The target is elongation factor 1-beta from the TACK group.

Target sequence: MGKIGMVFRAILDGERKAIDIVKELKEKLGGLEVEVADYREEPIGFGVSQLMIFLVGPDNEDVSDRVEQILGETKGISSFELDRISRI

Starting minibinder sequence: SNADNRPKRFGRPVSRAELRRKLDENRDFLEALGRELGMTADEAAREFLAFGERLGNYRYAYAFFQLLMERHRRALAQ

Co-folded model of the target and the binder:
Amino acid sequence: MGKIGMVFRAILDGERKAIDIVKELKEKLGGLEVEVADYREEPIGFGVSQLMIFLVGPDNEDVSDRVEQILGETKGISSFELDRISRI
Amino acid sequence: SNADNRPKRFGRPVSRAELRRKLDENRDFLEALGRELGMTADEAAREFLAFGERLGNYRYAYAFFQLLMERHRRALAQ
């Protein structure tokens, strides 16, 4: 009935700017009714940055699985993980 | 929780001991990295372990270390 919030933490490989990655994610996730509510790029050491991605979308396992598939297919993301999930 | 709903690309959990073993197995890289950053290999290894401890997540620290090693190996091959 409600929505869920998901926070992903992604290690960037440095081949693309974070803003371009986020633009692509907004386009692809929009078709799933998933909004990129916020994002934050932070250095994590050794010349590598991470991207924190705050998503809001339907509380639906099929949608959540698709979100993770899209993240895994996105060039510029070396690795990622779900950091937090909550009902809103 | 249901194992079928577990995200596949996260892989299995990584323990602190497993991360430590990975760091120990790649001492030469840690020495090279340490020389660039003005620290010893032991100091560099401690930074990766501390990173995992701060996040409560050794898999993320493990993936981070692997990215750095792969970039280093590619740079040497060119």

All structures and binding outcomes described here are computed predictions, not measurements.

The first variant carries N57K, and the predicted outcome is essentially no change in binding. In a binder loop, N57 hydrogen-bonds to target E81, and lysine forms a salt bridge with the same residue. The added charge appears to offer little, and the starting design remains the baseline.

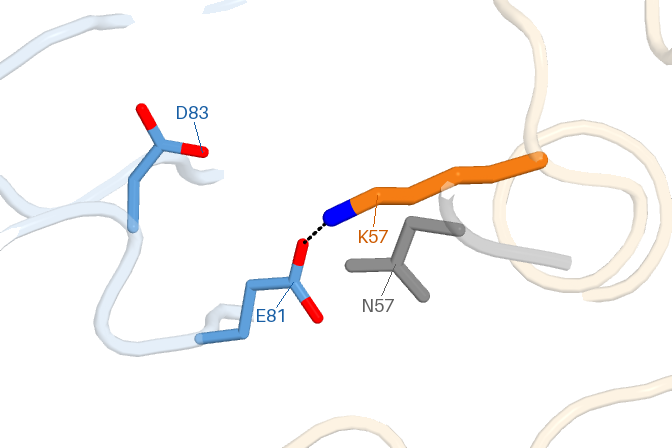
N57K beside target E81 and D83, with the old side chain in gray, the new one in orange and target residues in blue. Each close-up shows one of several predicted models, with close polar atoms joined by dashes; the description keeps to bonds found in a majority of the models.

The N5S+F10V change is about neutral for modelled binding. Neither asparagine nor serine at binder loop position 5 keeps a steady target contact. In the same loop, F10 rests against target F80 and E81, whereas valine only grazes F80, suggesting that the binder's ring is dispensable.

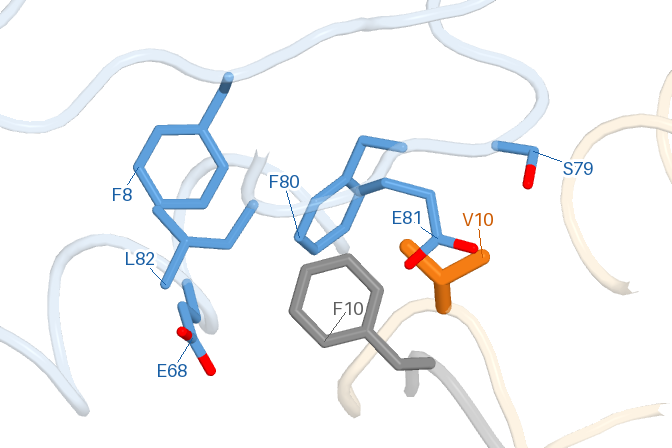
F10V near target F80 and E81.

The binder bearing F10V alone is predicted to hold the target about as well as the baseline. Valine here lies against target E81 and gives up the contact with F80, again at no evident cost. The baseline is unchanged.

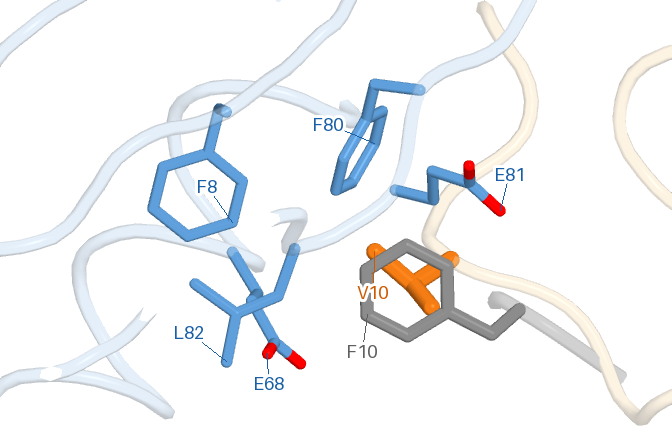
F10V with target E68, F80 and E81.

The N5R variant's predicted affinity stays roughly level with the baseline. Arginine gives this previously unengaged loop position a salt bridge to target E61, while binder R9 loses contact with target E68. The two effects may cancel, and the mutation is not kept.

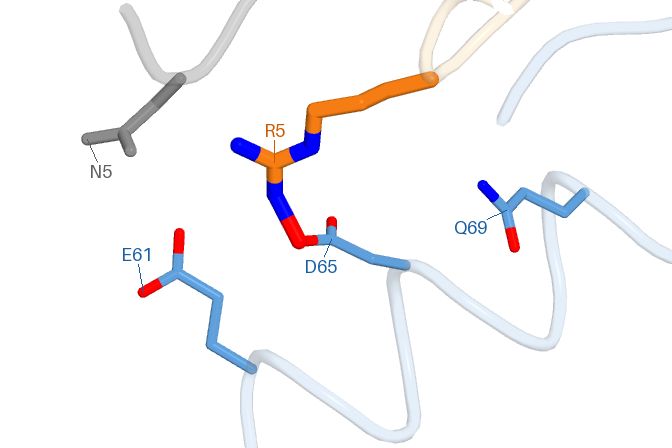
N5R near target E61, D65 and Q69, with the old binder laid onto the new pose.

For L37E, the computed result is much tighter binding. Both leucine and glutamate at this helix 2 position touch F46, in a target loop, but binder M39 and E47 now meet that ring too. Glutamate may keep the contact through its methylene groups while its charged end favors solvent, letting its neighbours settle around the ring. This variant becomes the baseline.

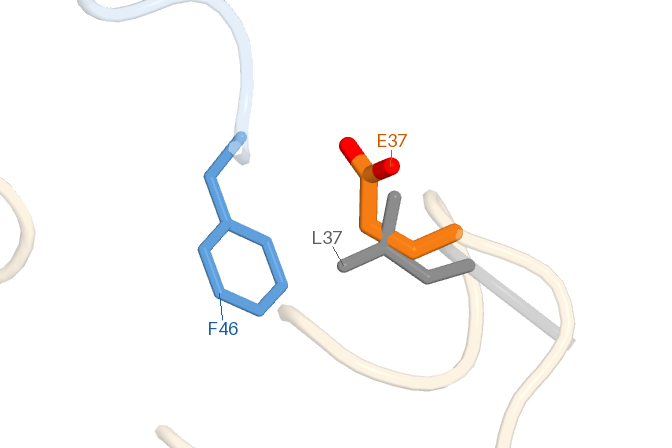
L37E beside target F46.

Predicted affinity following F10D+L55Y is about unchanged. Aspartate loses the contacts that binder F10 makes with target E68 and E81. In helix 3, tyrosine preserves leucine's contact with target R9 and adds a hydrogen bond to target Q50. This bond and gains at binder R9, N57 and Y60 may offset the loss, and neither mutation is retained.

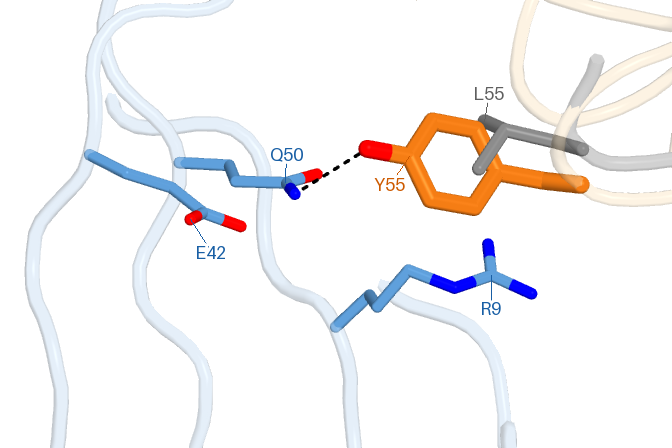
L55Y with target R9, E42 and Q50.

The next mutation is Y60W, and the outcome is a steep decline in predicted binding. Y60, in binder helix 4, lies against target R9, I11 and E81 and hydrogen-bonds to Q50. Tryptophan keeps these interactions and also reaches target A10, S79 and F80, although binder L55 parts from target R9. The contacts do not readily explain so large a drop, but the bulkier ring may fit poorly against the target's strands. Tyrosine stays.

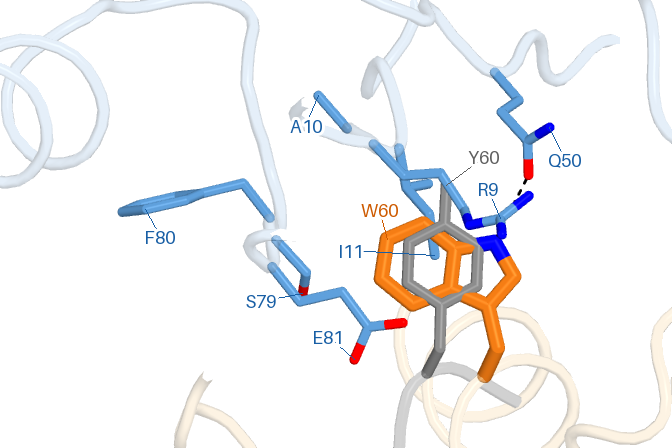
Y60W among target R9, I11, Q50 and E81.

The F64L+L67F change in helix 4 hurts modelled binding. Binder F64 covers target I44, G45, F46 and V48, whereas leucine gains I11 but loses G45 and F46. Phenylalanine at 67 adds target I11 to that position's contacts with D13, V48 and S78. Binder M39 also leaves target F46, and binder L55 leaves target R9. Poorer coverage of the target loop is a plausible cause, though the two mutations cannot be separated, and both are dropped.

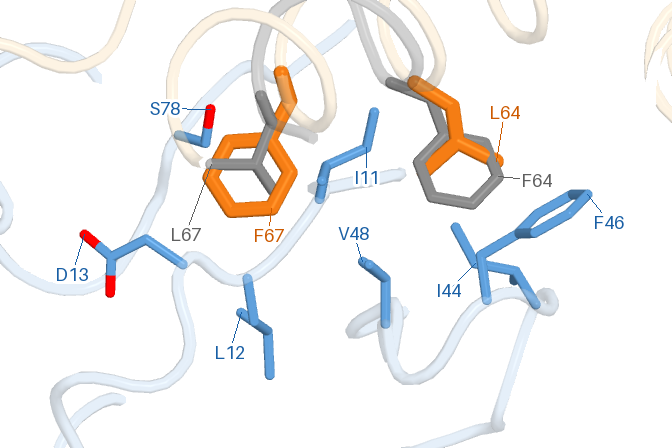
F64L+L67F with target I11, D13, I44, F46 and V48.

The binder bearing L55W+R59F is predicted to bind far more weakly than the baseline. Tryptophan at 55 maintains contact with target R9 and extends to Q50. In helix 4, phenylalanine replaces the salt bridge from binder R59 to target E81 with a glancing contact on target S79 and F80. The lost charge pair, the added bulk or both may be responsible, and the baseline stands.

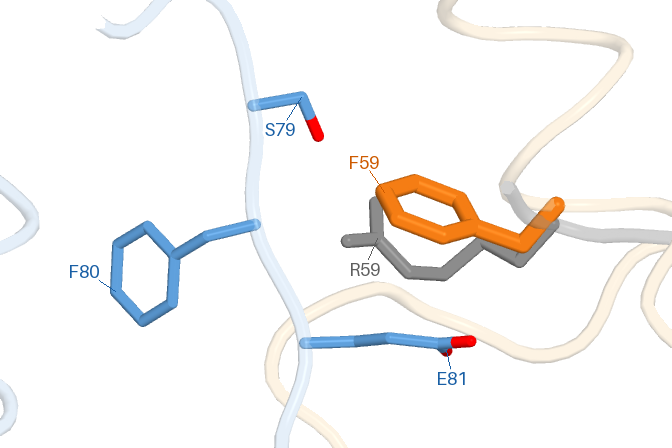
R59F near target S79, F80 and E81.

The F10V+R71Q variant's expected affinity rises above the baseline. V10 sits against target F80 and E81 and forms a backbone-to-backbone hydrogen bond with F80. In helix 4, R71 only brushes the target, whereas glutamine hydrogen-bonds to the backbone of target D13. Binder K8 also gains bonds to the backbone of target T74 and I77, while binder L67 loses target V48. The earlier neutrality of F10V hints at a role for Q71, but that comparison involves a different baseline. Both mutations are carried forward.

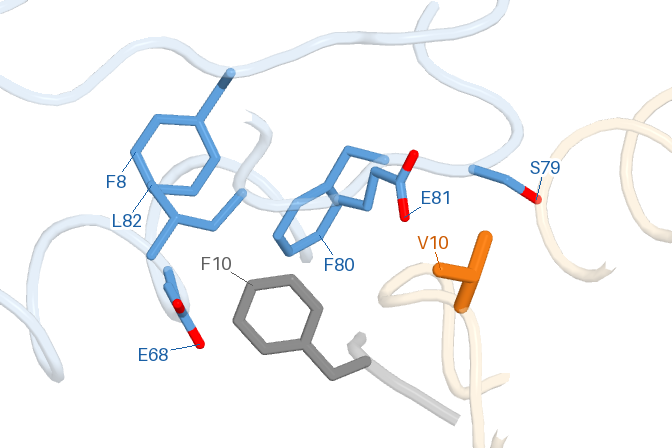
F10V alongside target S79, F80 and E81.

For L55D+N57Y, the computed result is much weaker binding. Aspartate turns a marginal contact with target R9 into a salt bridge, and tyrosine trades the hydrogen bond to target E81 for bonds to target D83. However, binder K8 loses its packing against target G72 and F80 and its backbone bond to F80. The new polar pairs may not repay the cost of shedding water and loosening that loop, and the variant is set aside.

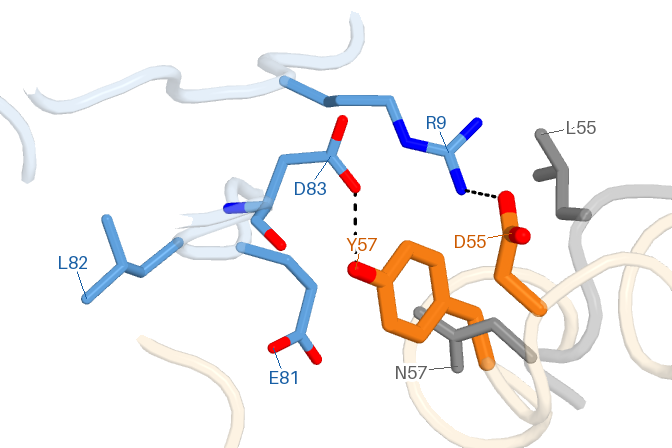
L55D+N57Y with target R9, E81 and D83.

Predicted affinity following A63E turns out lower. The small helix 4 alanine just reaches target I11 and S79. Glutamate presses against S79, while binder R59 loses its salt bridge to target E81 and binder K8 loses target S78. The new negative charge may compete for R59 or repel E81, and alanine is retained.

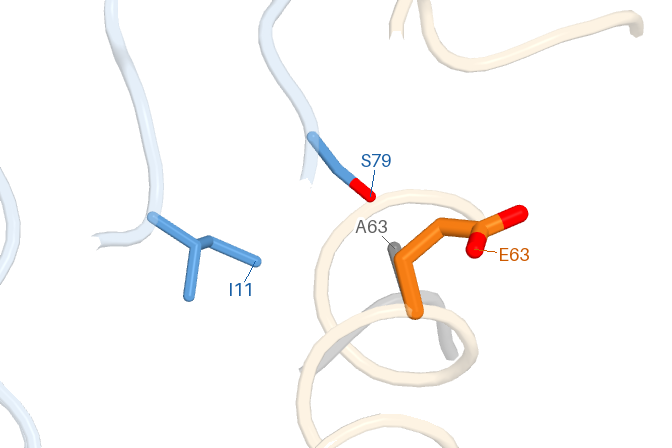
A63E beside target I11 and S79.

The binder next receives V10Y+F48Y, and predicted binding declines sharply. In the baseline, V10 lies along target F80 and E81, and F48 in helix 3 meets target F46. The variant cannot be placed reliably on the target, so its contacts are unknown. Crowding at position 10 or a hydroxyl in the nonpolar cluster at 48 could be at fault, and neither is kept.

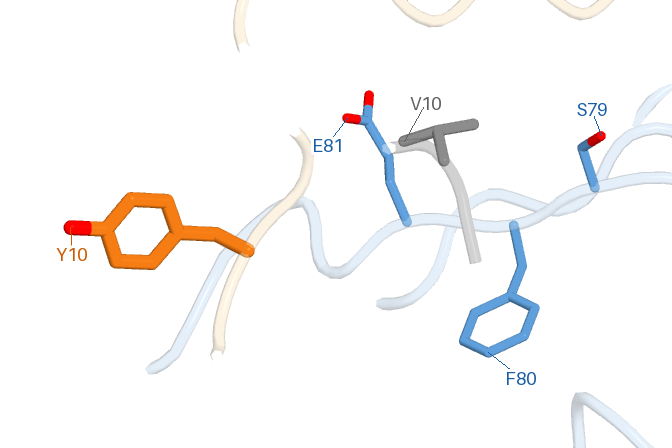
V10Y near target S79, F80 and E81, with the variant laid onto the earlier design's pose.

The N57S+Y60F change weakens modelled binding. Serine preserves the hydrogen bond from position 57 to target E81. Phenylalanine retains the ring contacts with target R9, I11 and E81 and adds A10, but lacks the hydroxyl that bonds to target Q50. That loss is a likely explanation, though it is not tested alone. The baseline holds.

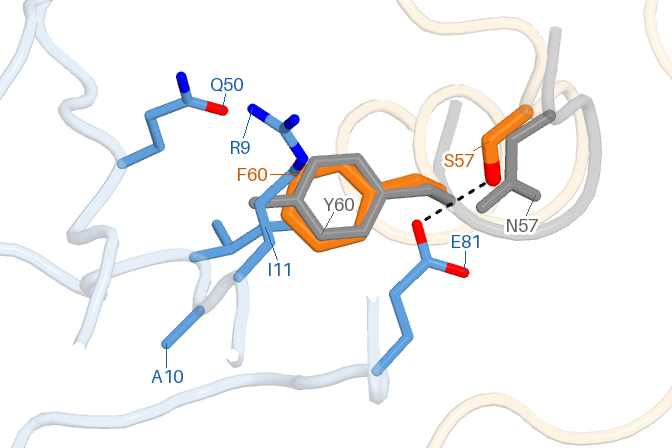
N57S+Y60F among target R9, I11, Q50 and E81.

The binder bearing R6N+N57S is predicted to hold the target better than the baseline. Loop residue R6 has no steady partner, whereas asparagine hydrogen-bonds to the backbone of target E68 and touches target F80. Serine again keeps the bond to target E81. New hydrogen bonds also join the binder L55 backbone to target R9 and binder Y60 to the target A10 backbone, although binder R9 no longer packs against E68. Together, the shorter side chains may allow closer seating, and this variant becomes the baseline.

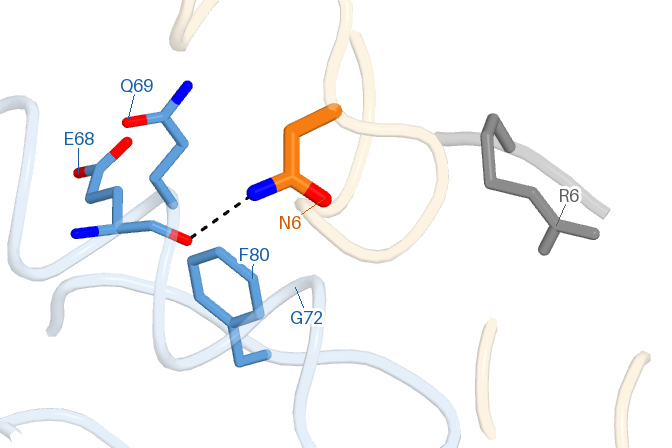
R6N near target E68, G72 and F80, with the old binder laid onto the new pose.

The N6I+F64R variant's expected affinity sinks far below the baseline. No dependable bound arrangement emerges, so any explanation rests on the old contacts. Isoleucine has no side-chain donor for the backbone of target E68, and arginine would bring a charge to the nonpolar patch of target I44, G45, F46 and V48. Both mutations are discarded.

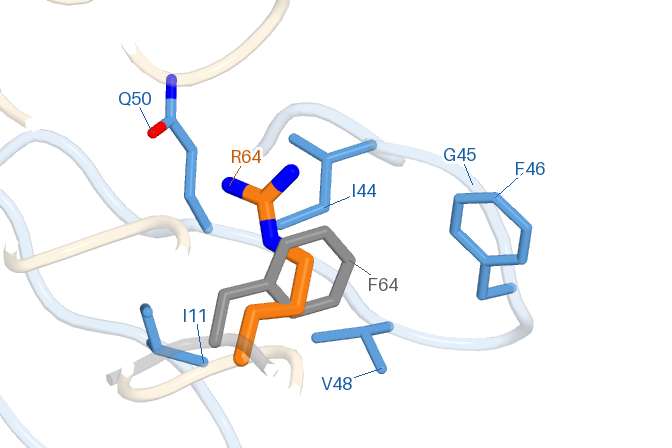
F64R with target I44, G45, F46 and V48.

For V10I+E47M, the computed result is weaker binding. Isoleucine keeps valine's backbone bond to target F80 and broadens its packing from target E81 to S79 and F80. Methionine in helix 3 touches target F46, as glutamate does. The hydrogen bonds from binder L55 to target R9 and from binder Y60 to target A10 disappear, suggesting a less favorable seating. The pair is not adopted.

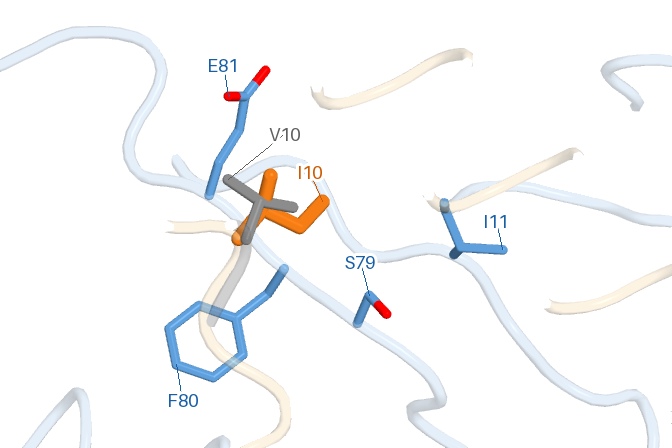
V10I alongside target S79, F80 and E81.

Predicted affinity following F64L+Q71R is lower. Leucine again gains target I11 at the expense of G45 and F46, and binder M39 again loses F46. Arginine gives up the bond to the target D13 backbone and only skims target F46, G47 and V48. Either loss could contribute, and the baseline is retained.

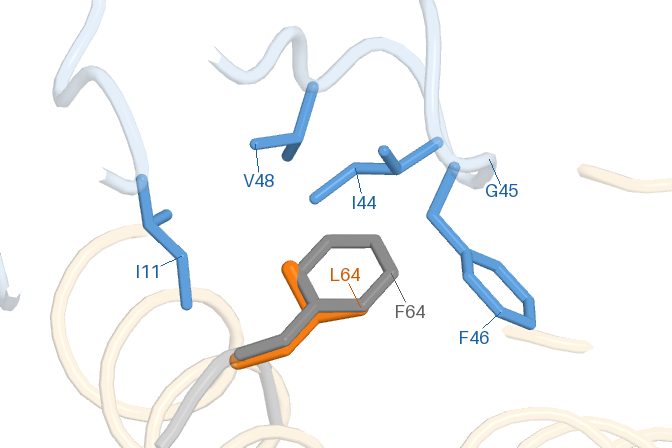
F64L with target I11, I44, G45, F46 and V48.

The best design overall is R6N+F10V+L37E+N57S+R71Q, which is predicted to bind far better than the starting design.

Final sequence: SNADNNPKRVGRPVSRAELRRKLDENRDFLEALGREEGMTADEAAREFLAFGERLGSYRYAYAFFQLLMEQHRRALAQ

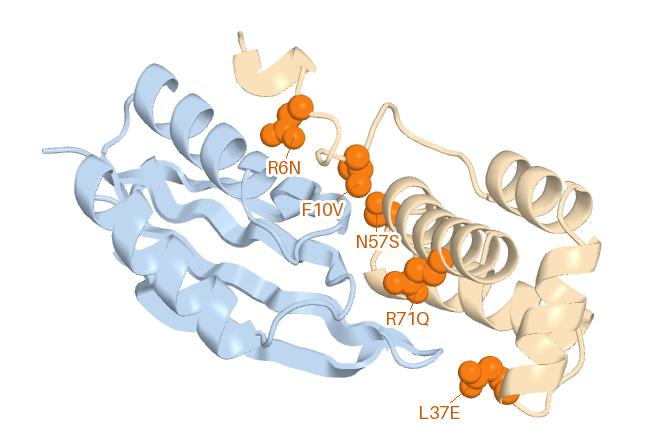
The whole final complex, with the target in pale blue, the binder in pale orange and side chains that differ from the start as orange spheres.

The predictions favor a binder that surrounds target F46 and covers the nonpolar surface beside it. Binder L33, E37, M39, E47, F48, F64 and L68 enclose the ring, while F51 and F64 cover target I44. Glutamate is strongly preferred to leucine at 37, and every variant that replaces F64 fares worse, although each carries a second mutation. Against the target's strands, the favored arrangement has tyrosine at 60 bonding to target Q50 and A10, with arginine at 59 and a small polar residue at 57 engaging target E81.

The predictions also favor hydrogen bonds to the target's backbone: binder N6 to E68, binder K8 to G72, T74 and I77, the binder main chain at 8 and 10 to F80, and binder Q71 to D13. A compact valine suffices at position 10. The clearest things to avoid in the binder are tryptophan at 60 and glutamate at 63, while paired mutations caution against a charge at 64, removal of the Y60 hydroxyl and loss of R59. Extra salt bridges from binder positions 5 and 57 bring no predicted gain, and neither does added contact area that comes with the loss of existing interactions.